Interviewer: What is the target, and where is the site?

Designer: It is an HTH merR-type domain-containing protein from Thermotogae, or possibly one domain of it. The site spans strands and neighbouring loops and helices.

Interviewer: The target sequence is: MQTGRPVSVQPTKTIPGSFPLQNGFVDISEVARKAGFHCPFMVSRRVWEDVITPDDTARMYGQTESARLWDLMESFRNEALKGRVDKMSFALIVMSGQRRPKLVLLKSHLKEQTDGRRGIVITLPDEN

The starting antibody Fv is: VH: QVQLVQSGAEVKKPGASVKVSCRASGYTFEFEVIHWVRQAPGQGLEWMGWSLLDGSLKNYTQKFQGRVTLTTDTSINTAYMELSRLRPDDTAVYYCARNKSDNEVTPDLDPWGQGTLVTVSS VL: QSVLTQPPSASGSPGQSVTISCTGTSNDVGDLDYVSWYQHHPGKAPKLMIYEVSKRPSGVPDRFSGSKSGNTASLTVSGLQAEDEADYYCNSLDINLNAVFGGGTKLTVL

Modelled complex:
């Protein structure tokens, strides 16, 4: 299992150029690969904007997209060890820029990609 | 307009177990969070734990770990709370309550079930 | 043990305003941005009156308002009516993200 940390810090709220937007999803496959997942790995636009992207206050308290992505990958891995990754619910603790963390609920889906490989897509529970 | 309907009152002896059901009707999301809260006579509200309705995640306060089991039956949108090794001080009204947010576990609970009285008498 | 402290009672006459406090007793309650308030009439289920400090669910009258200052959240009931006589509980998350209720406040309408 690869355990390397993402080192880049993205100071803006726009989707960074190193994380391409594809059909309303953000490709995080490189971070996932460093966490040991060698498949296509996406998050929905809403997950990127609402969960991964820190607001200005959270950035002042040291939150970064890279750290939050790594935390997501760790939480996903811990739940995936139970043997299911399709329609799998998991939780992520997110520091919201104030002192109190949030417990965010996420869902993973196993989807066939356009190149025929099966990949992982992460969404909020209220997304289809 | 989600409604939570709980099973009826129970009378138990010390050392027994009780299993309270909480059926969600109207509209339910497969991944809704259900909390359990109790109130002993003359006491305040006491949070016990929560579970996802799909059965995949749950959490309990430390006080109840080892005695409380939260389970679900997704096919009938029902959550269950089982409390084992009952004591007389477990006599209480037990409520289920829906987590208001679909995407975040919060202390905002709406709606609540009608409550289930569990009496533990020696 | 509750980490949220409420006065055990409060009272007011019809038409007056009453404020009920909810104070965190340690930093492990955190920022109180997730404070909610419940009204509980005996024999009925609790009802959510305020969430996220100051937001009202649909159907809750605007005479119920919430606020916070420092480590204290407050529920204010203005234009007090007889049906407001009930127990009131604050609720928040602790540092481990477990829900914690305050001890409750019995509001009496005189």
């Amino acid at each position: 299992m690869q355990t390397g940390r993402p080192v880049s810090v993205q100071p803006t709220k726009t989707i960074p150029g190193s994380f391409p937007l594809q059909n309303g999803f953000v490709d995080i496959s490189e971070v996932a690969r460093k966490a040991g997942f060698h498949c296509p790995f996406m998050v929905s636009r809403r997950v990127w904007e609402d969960v991964i992207t820190p607001d200005d206050t959270a950035r002042m308290y040291g939150q970064t997209e890279s750290a939050r992505l790594w935390d997501l990958m760790e939480s996903f891995r811990n739940e995936a060890l139970k043997g299911r990754v399709d329609k799998m619910s998991f939780a992520l603790i997110v520091m919201s820029g104030q002192r109190r963390p949030k417990l965010v609920l996420l869902k993973s889906h196993l989807k066939e990609q356009t190149d025929g490989r099966r990949g992982i897509v992460i969404t909020l529970p209220d997304e289809n | 307009q989600v409604q939570l309907v709980q099973s009826g009152a129970e009378v138990k002896k010390p050392g027994a177990s009780v299993k309270v059901s909480c059926r969600a009707s109207g509209y339910t999301f497969e991944f809704e969070v259900i909390h359990w809260v109790r109130q002993a006579p003359g006491q305040g509200l006491e949070w016990m734990g929560w579970s996802l309705l799909d059965g995949s995640l749950k959490n309990y306060t430390q006080k109840f770990q080892g005695r409380v089991t939260l389970t679900t039956d997704t096919s009938i949108n029902t959550a269950y709370m089982e409390l084992s090794r009952l004591r007389p001080d477990d006599t209480a009204v037990y409520y289920c309550a829906r987590n208001k947010s679909d995407n975040e576990v919060t202390p905002d609970l709406d709606p609540w079930g009608q409550g289930t009285l569990v009496t533990v008498s020696s | 043990q509750s980490v949220l402290t409420q006065p055990p009672s409060a009272s007011g006459s019809p038409g007056q305003s009453v404020t009920i406090s909810c104070t965190g007793t340690s930093n492990d309650v955190g920022d109180l941005d997730y404070v909610s308030w419940y009204q509980h009439h005996p024999g009925k289920a609790p009802k959510l009156m305020i969430y996220e400090v100051s937001k009202r669910p649909s159907g809750v009258p605007d005479r119920f308002s919430g606020s916070k200052s420092g480590n204290t959240a407050s529920l204010t009931v203005s234009g007090l009516q007889a049906e407001d006589e009930a127990d009131y509980y604050c609720n928040s998350l602790d540092i481990n993200l477990n829900a914690v209720f305050g001890g409750g406040t019995k509001l009496t309408v005189l």

How should we read the results?

Designer: Every structure is modelled, and every binding effect is predicted from those models rather than measured. Numbering is sequential along each chain. Antibody residues are marked VH or VL, and the rest belong to the target. Each step is compared with the working design, the best so far.

Interviewer: What does VH G55→S + VH L57→I do?

Designer: It is predicted to be very helpful, and becomes the working design. VH G55 has no stable contact, whereas serine hydrogen-bonds to E79 and the S89 backbone. VH I57 keeps leucine's contact with F90 but leaves S89. The new hydroxyl plausibly anchors the loop, though neither edit is tested alone.

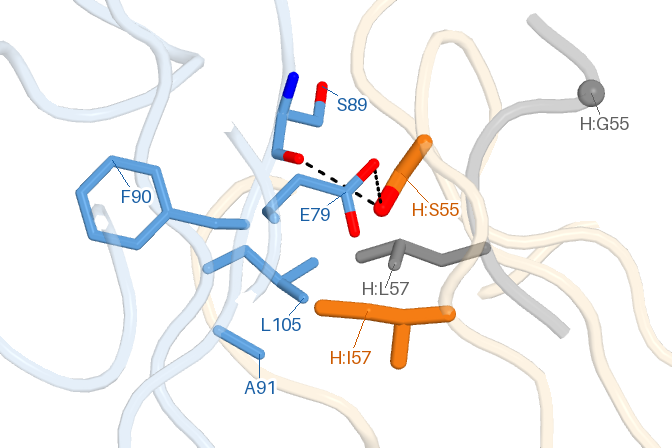
VH G55→S + VH L57→I near E79, S89 and F90, with old side chains gray, new ones orange and target residues blue. In every panel, a dashed line is a polar contact in that particular model; the text goes by what most predictions agree on, which may be fewer bonds.

Interviewer: And VH L52→D + VH S56→K?

Designer: That pair is predicted to be very harmful. VH L52 lies against S89, F90 and L105, while VH S56 hydrogen-bonds to E79. The variant cannot be placed reliably, but burying a charge in that largely hydrophobic patch is a likely cost.

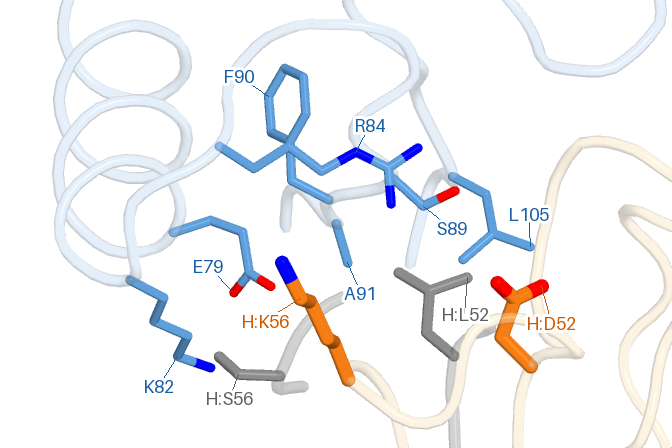
VH L52→D + VH S56→K near E79, F90 and L105.

Interviewer: What about VH D54→F + VL S26→L?

Designer: Very harmful, the prediction says. VH D54 touches M88 and forms a backbone hydrogen bond with S89, while VL S26 has no regular partner. No dependable pose emerges, so it is only an inference that the bulky ring disrupts this pairing.

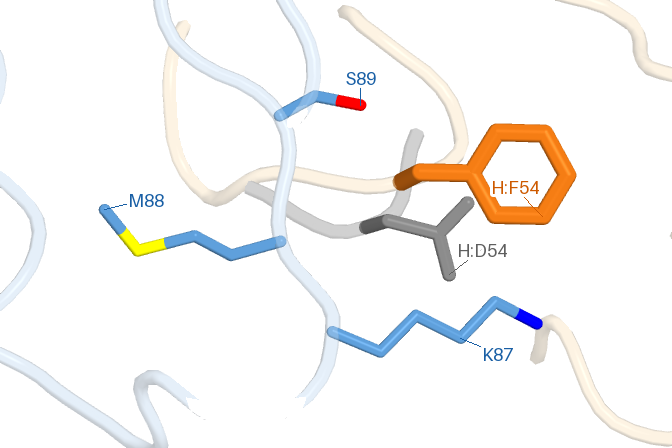
VH D54→F overlaid beside K87, M88 and S89.

Interviewer: How does VH S55→D + VL L32→T fare?

Designer: It is predicted to be harmful. VH D55 loses serine's bonds to E79 and S89, perhaps because E79 repels another acid. VL position 32 touches R100 with either side chain.

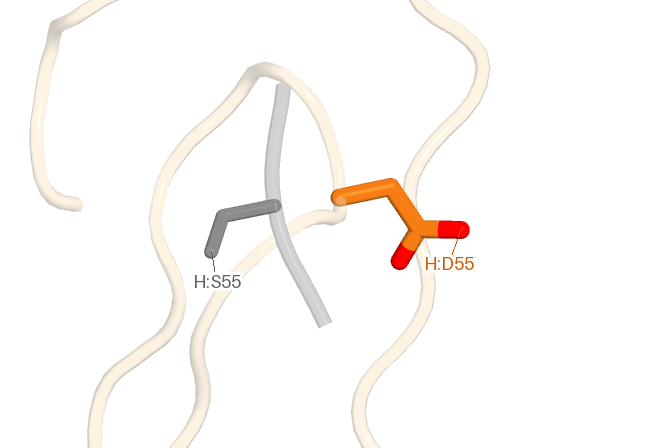
VH S55→D, with the two binders superimposed.

Interviewer: And VH F31→V + VL L32→K?

Designer: This step is predicted to be very harmful, with no trustworthy pose. VH F31 rests against K87, K107 and H109, a span valine may be too small to cover. VL L32 touches R100, which could repel a lysine.

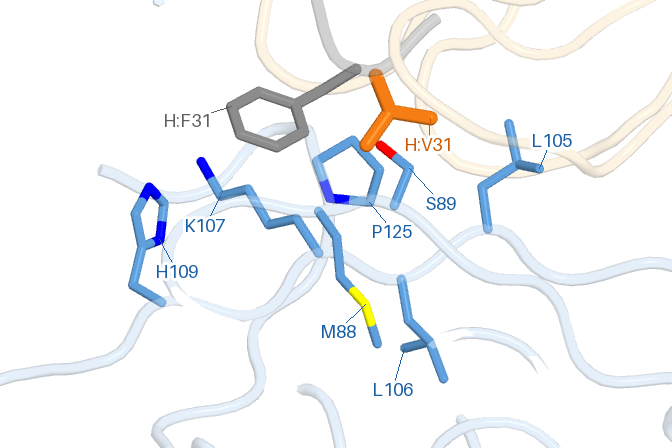
VH F31→V overlaid near K107, H109 and P125.

Interviewer: What of VH F31→E + VL D31→S?

Designer: The predicted effect is very harmful. VH E31 forms a salt bridge with K107 and touches P125, but gives up K87 and H109. Backbone bonds from VH L53 and VH D54 to S89 also vanish. VL position 31 goes from no lasting contact to grazing R100. A salt bridge seems a poor substitute for the ring's broad packing.

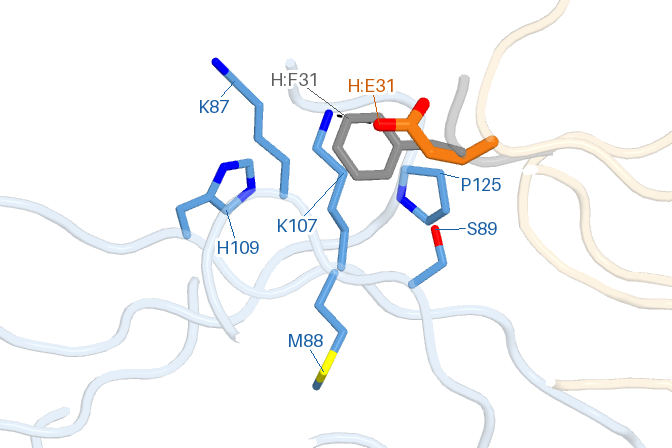
VH F31→E among K87, K107, H109 and P125.

Interviewer: And VH D102→V + VH V105→T?

Designer: Together they are predicted to be harmful. VH V102 still touches D126 and removes an acid from beside it, which looks favorable. However, VH T105 loses valine's contact with L105 while keeping L103. Weaker hydrophobic packing may outweigh the relief from repulsion.

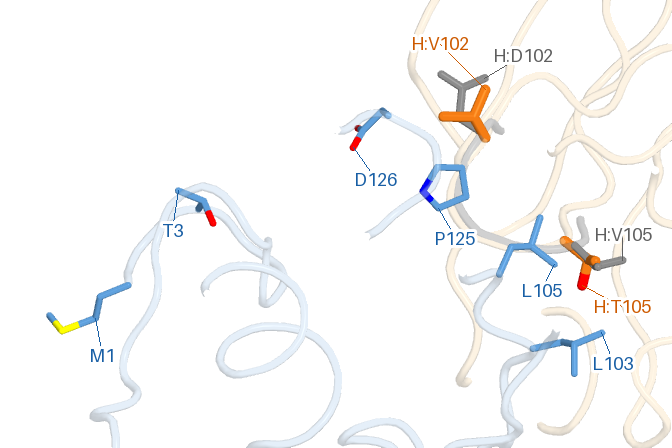
VH D102→V + VH V105→T near L103, L105 and D126.

Interviewer: What happens with VH V33→I + VH N103→D?

Designer: It is predicted to be very harmful, and the pose shifts. VH N103 hydrogen-bonds to D126 and pairs backbones with L105. Aspartate pairs with L103 instead and loses D126, plausibly because its side chain cannot donate hydrogen bonds and repels the acid. VH I33 also loses valine's contact with L105.

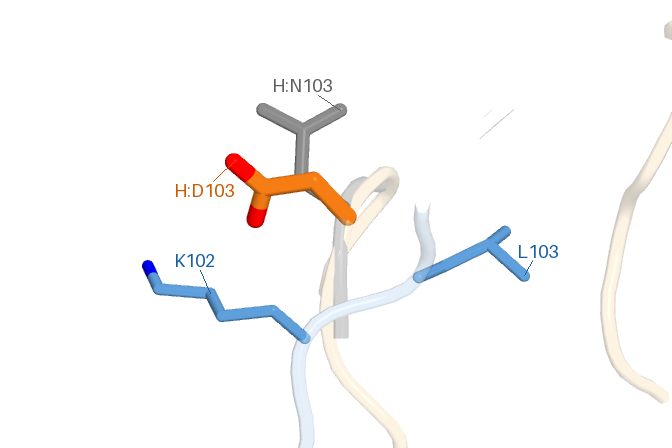
VH N103→D overlaid near K102 and L103.

Interviewer: And VH V33→I + VH D54→P?

Designer: This is also predicted to be very harmful. In a shifted pose, VH I33 leaves L105 and just brushes L103, while VH P54 loses M88 and S89 and grazes K82. Proline's rigid backbone, lacking an amide hydrogen, may prevent the pairing, though the isoleucine could share the blame.

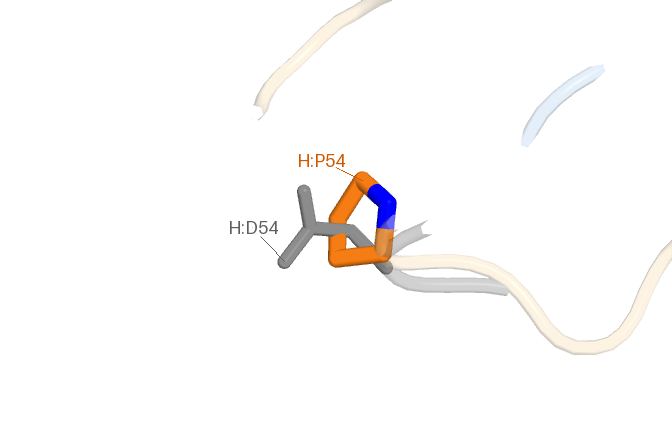
VH D54→P, with the two binders superimposed.

Interviewer: How about VH S56→R + VL S26→E?

Designer: Very harmful, by prediction. VH R56 keeps the backbone bond to E79 and reaches K82, but loses serine's side-chain bond. VH D54 and VH S55 lose bonds to the S89 backbone, suggesting that the long side chain unsettles the loop. VL position 26 stays unengaged.

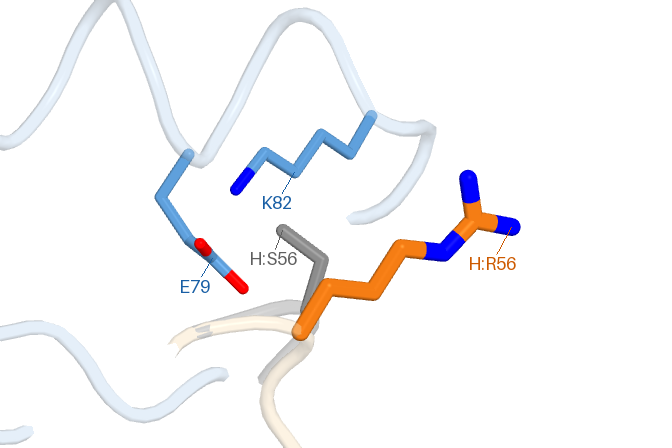
VH S56→R beside E79 and K82.

Interviewer: And VH D54→F + VH S55→Q?

Designer: The pair is predicted to be very harmful, and the antibody sits differently. VH F54 loses M88 and S89, and VH Q55 touches A91 in place of bonding to E79 and S89. This loop appears to suit compact polar residues.

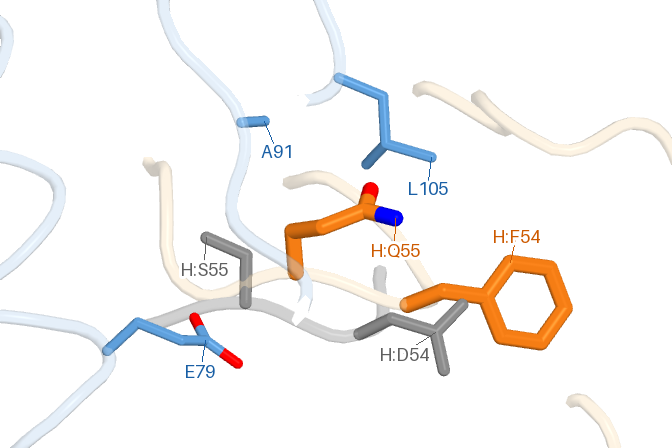
VH D54→F + VH S55→Q overlaid near E79, A91 and L105.

Interviewer: What does VL D31→G + VL I95→V do?

Designer: It is predicted to be very harmful. VL G31 skims R100 where aspartate has no stable partner, and VL position 95 grazes P101 either way. Elsewhere, VH contacts with K87, H109 and S89 disappear. The local contacts do not explain so large an effect.

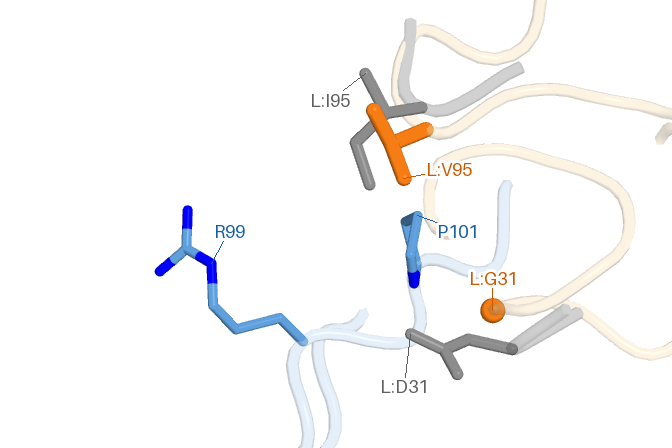
VL D31→G + VL I95→V near R99 and P101.

Interviewer: And VH L109→F + VL L93→S?

Designer: This step is predicted to be helpful, and both edits join the working design. VL S93 settles against R100, which leucine does not steadily touch, so the smaller residue may make room for the arginine. VH position 109 has no lasting target contact before or after, so any contribution is probably indirect.

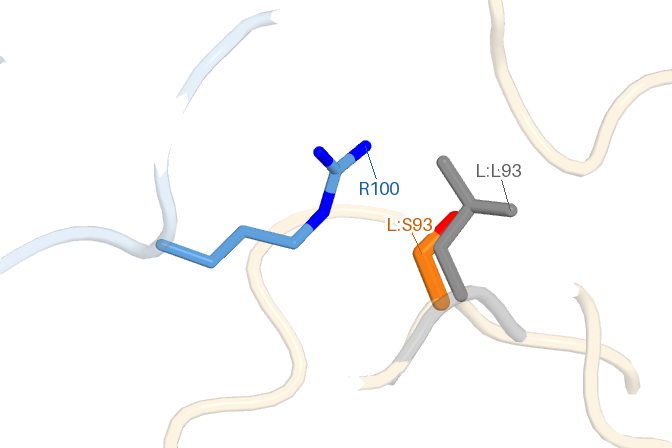
VL L93→S beside R100.

Interviewer: What about VH D54→N + VL L97→I?

Designer: The predicted effect is helpful, so both are carried forward. VH N54 keeps the backbone pairing with S89 and adds a hydrogen bond to R84. VL I97 stays on L103 and trades target I93 for P101, while VL S93 gains a hydrogen bond to R100. Both edits roughly preserve size, and either may refine the fit.

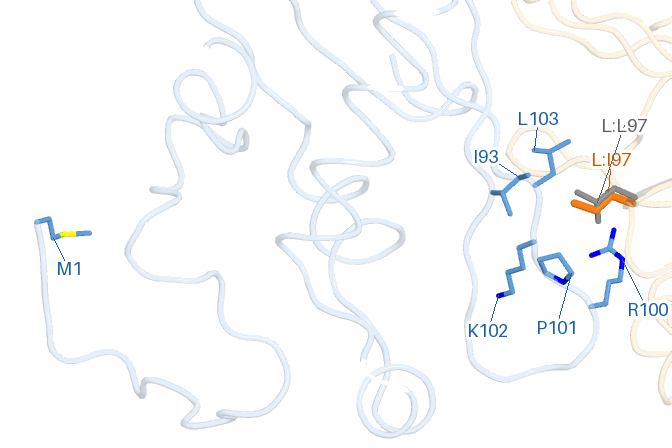
VL L97→I near target I93, P101 and L103.

Interviewer: And VH N103→A + VL S93→D?

Designer: That is predicted to be very harmful. VL D93 forms a salt bridge with R100 in place of serine's hydrogen bond. But VH A103 loses L124 and D126, and its backbone pairing moves from L105 to L103. As with aspartate there, the missing amide is a likely cause.

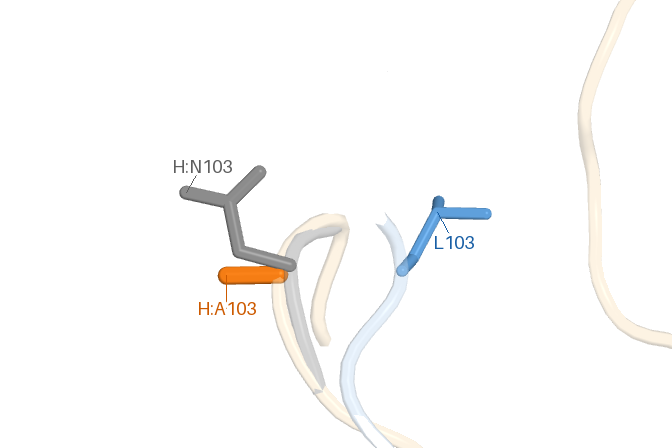
VH N103→A overlaid beside L103.

Interviewer: Which design comes out best?

Designer: The one carrying VH D54→N + VH G55→S + VH L57→I + VH L109→F + VL L93→S + VL L97→I. It is predicted to bind far better than the start, with a confidently modelled interface.

Its sequence is: VH: QVQLVQSGAEVKKPGASVKVSCRASGYTFEFEVIHWVRQAPGQGLEWMGWSLLNSSIKNYTQKFQGRVTLTTDTSINTAYMELSRLRPDDTAVYYCARNKSDNEVTPDFDPWGQGTLVTVSS VL: QSVLTQPPSASGSPGQSVTISCTGTSNDVGDLDYVSWYQHHPGKAPKLMIYEVSKRPSGVPDRFSGSKSGNTASLTVSGLQAEDEADYYCNSSDININAVFGGGTKLTVL

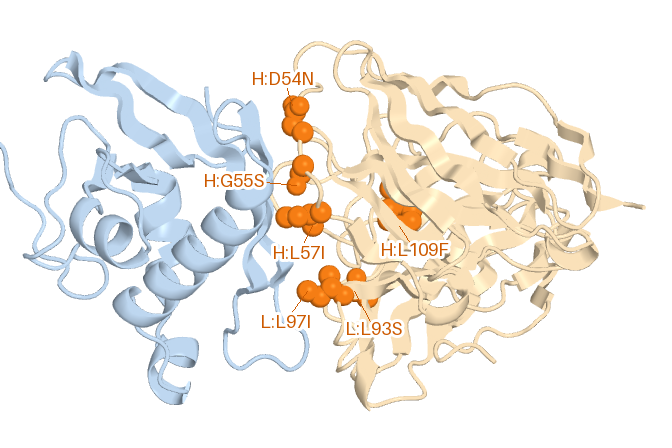
The whole complex, with the target pale blue, the binder pale orange and side chains differing from the start as orange spheres.

Interviewer: So what does this target want from a binder?

Designer: The predictions favor backbone pairing with its strands at S89, L103 and L105, supported by compact polar side chains. These are asparagine at VH 54 for R84, serines at VH 55 and VH 56 for E79, asparagine at VH 103 for D126, and serine at VL 93 for R100.

They also favor an aromatic ring at VH 31 across K87, K107 and H109, and hydrophobic residues at VH 52, VH 57, VH 105 and VL 97 over F90, L103 and L105.

They argue against bulky residues at VH 54 to 56, proline at VH 54, and acids at VH 31, VH 52, VH 55 or VH 103. Because the edits come in pairs, each preference remains an inference.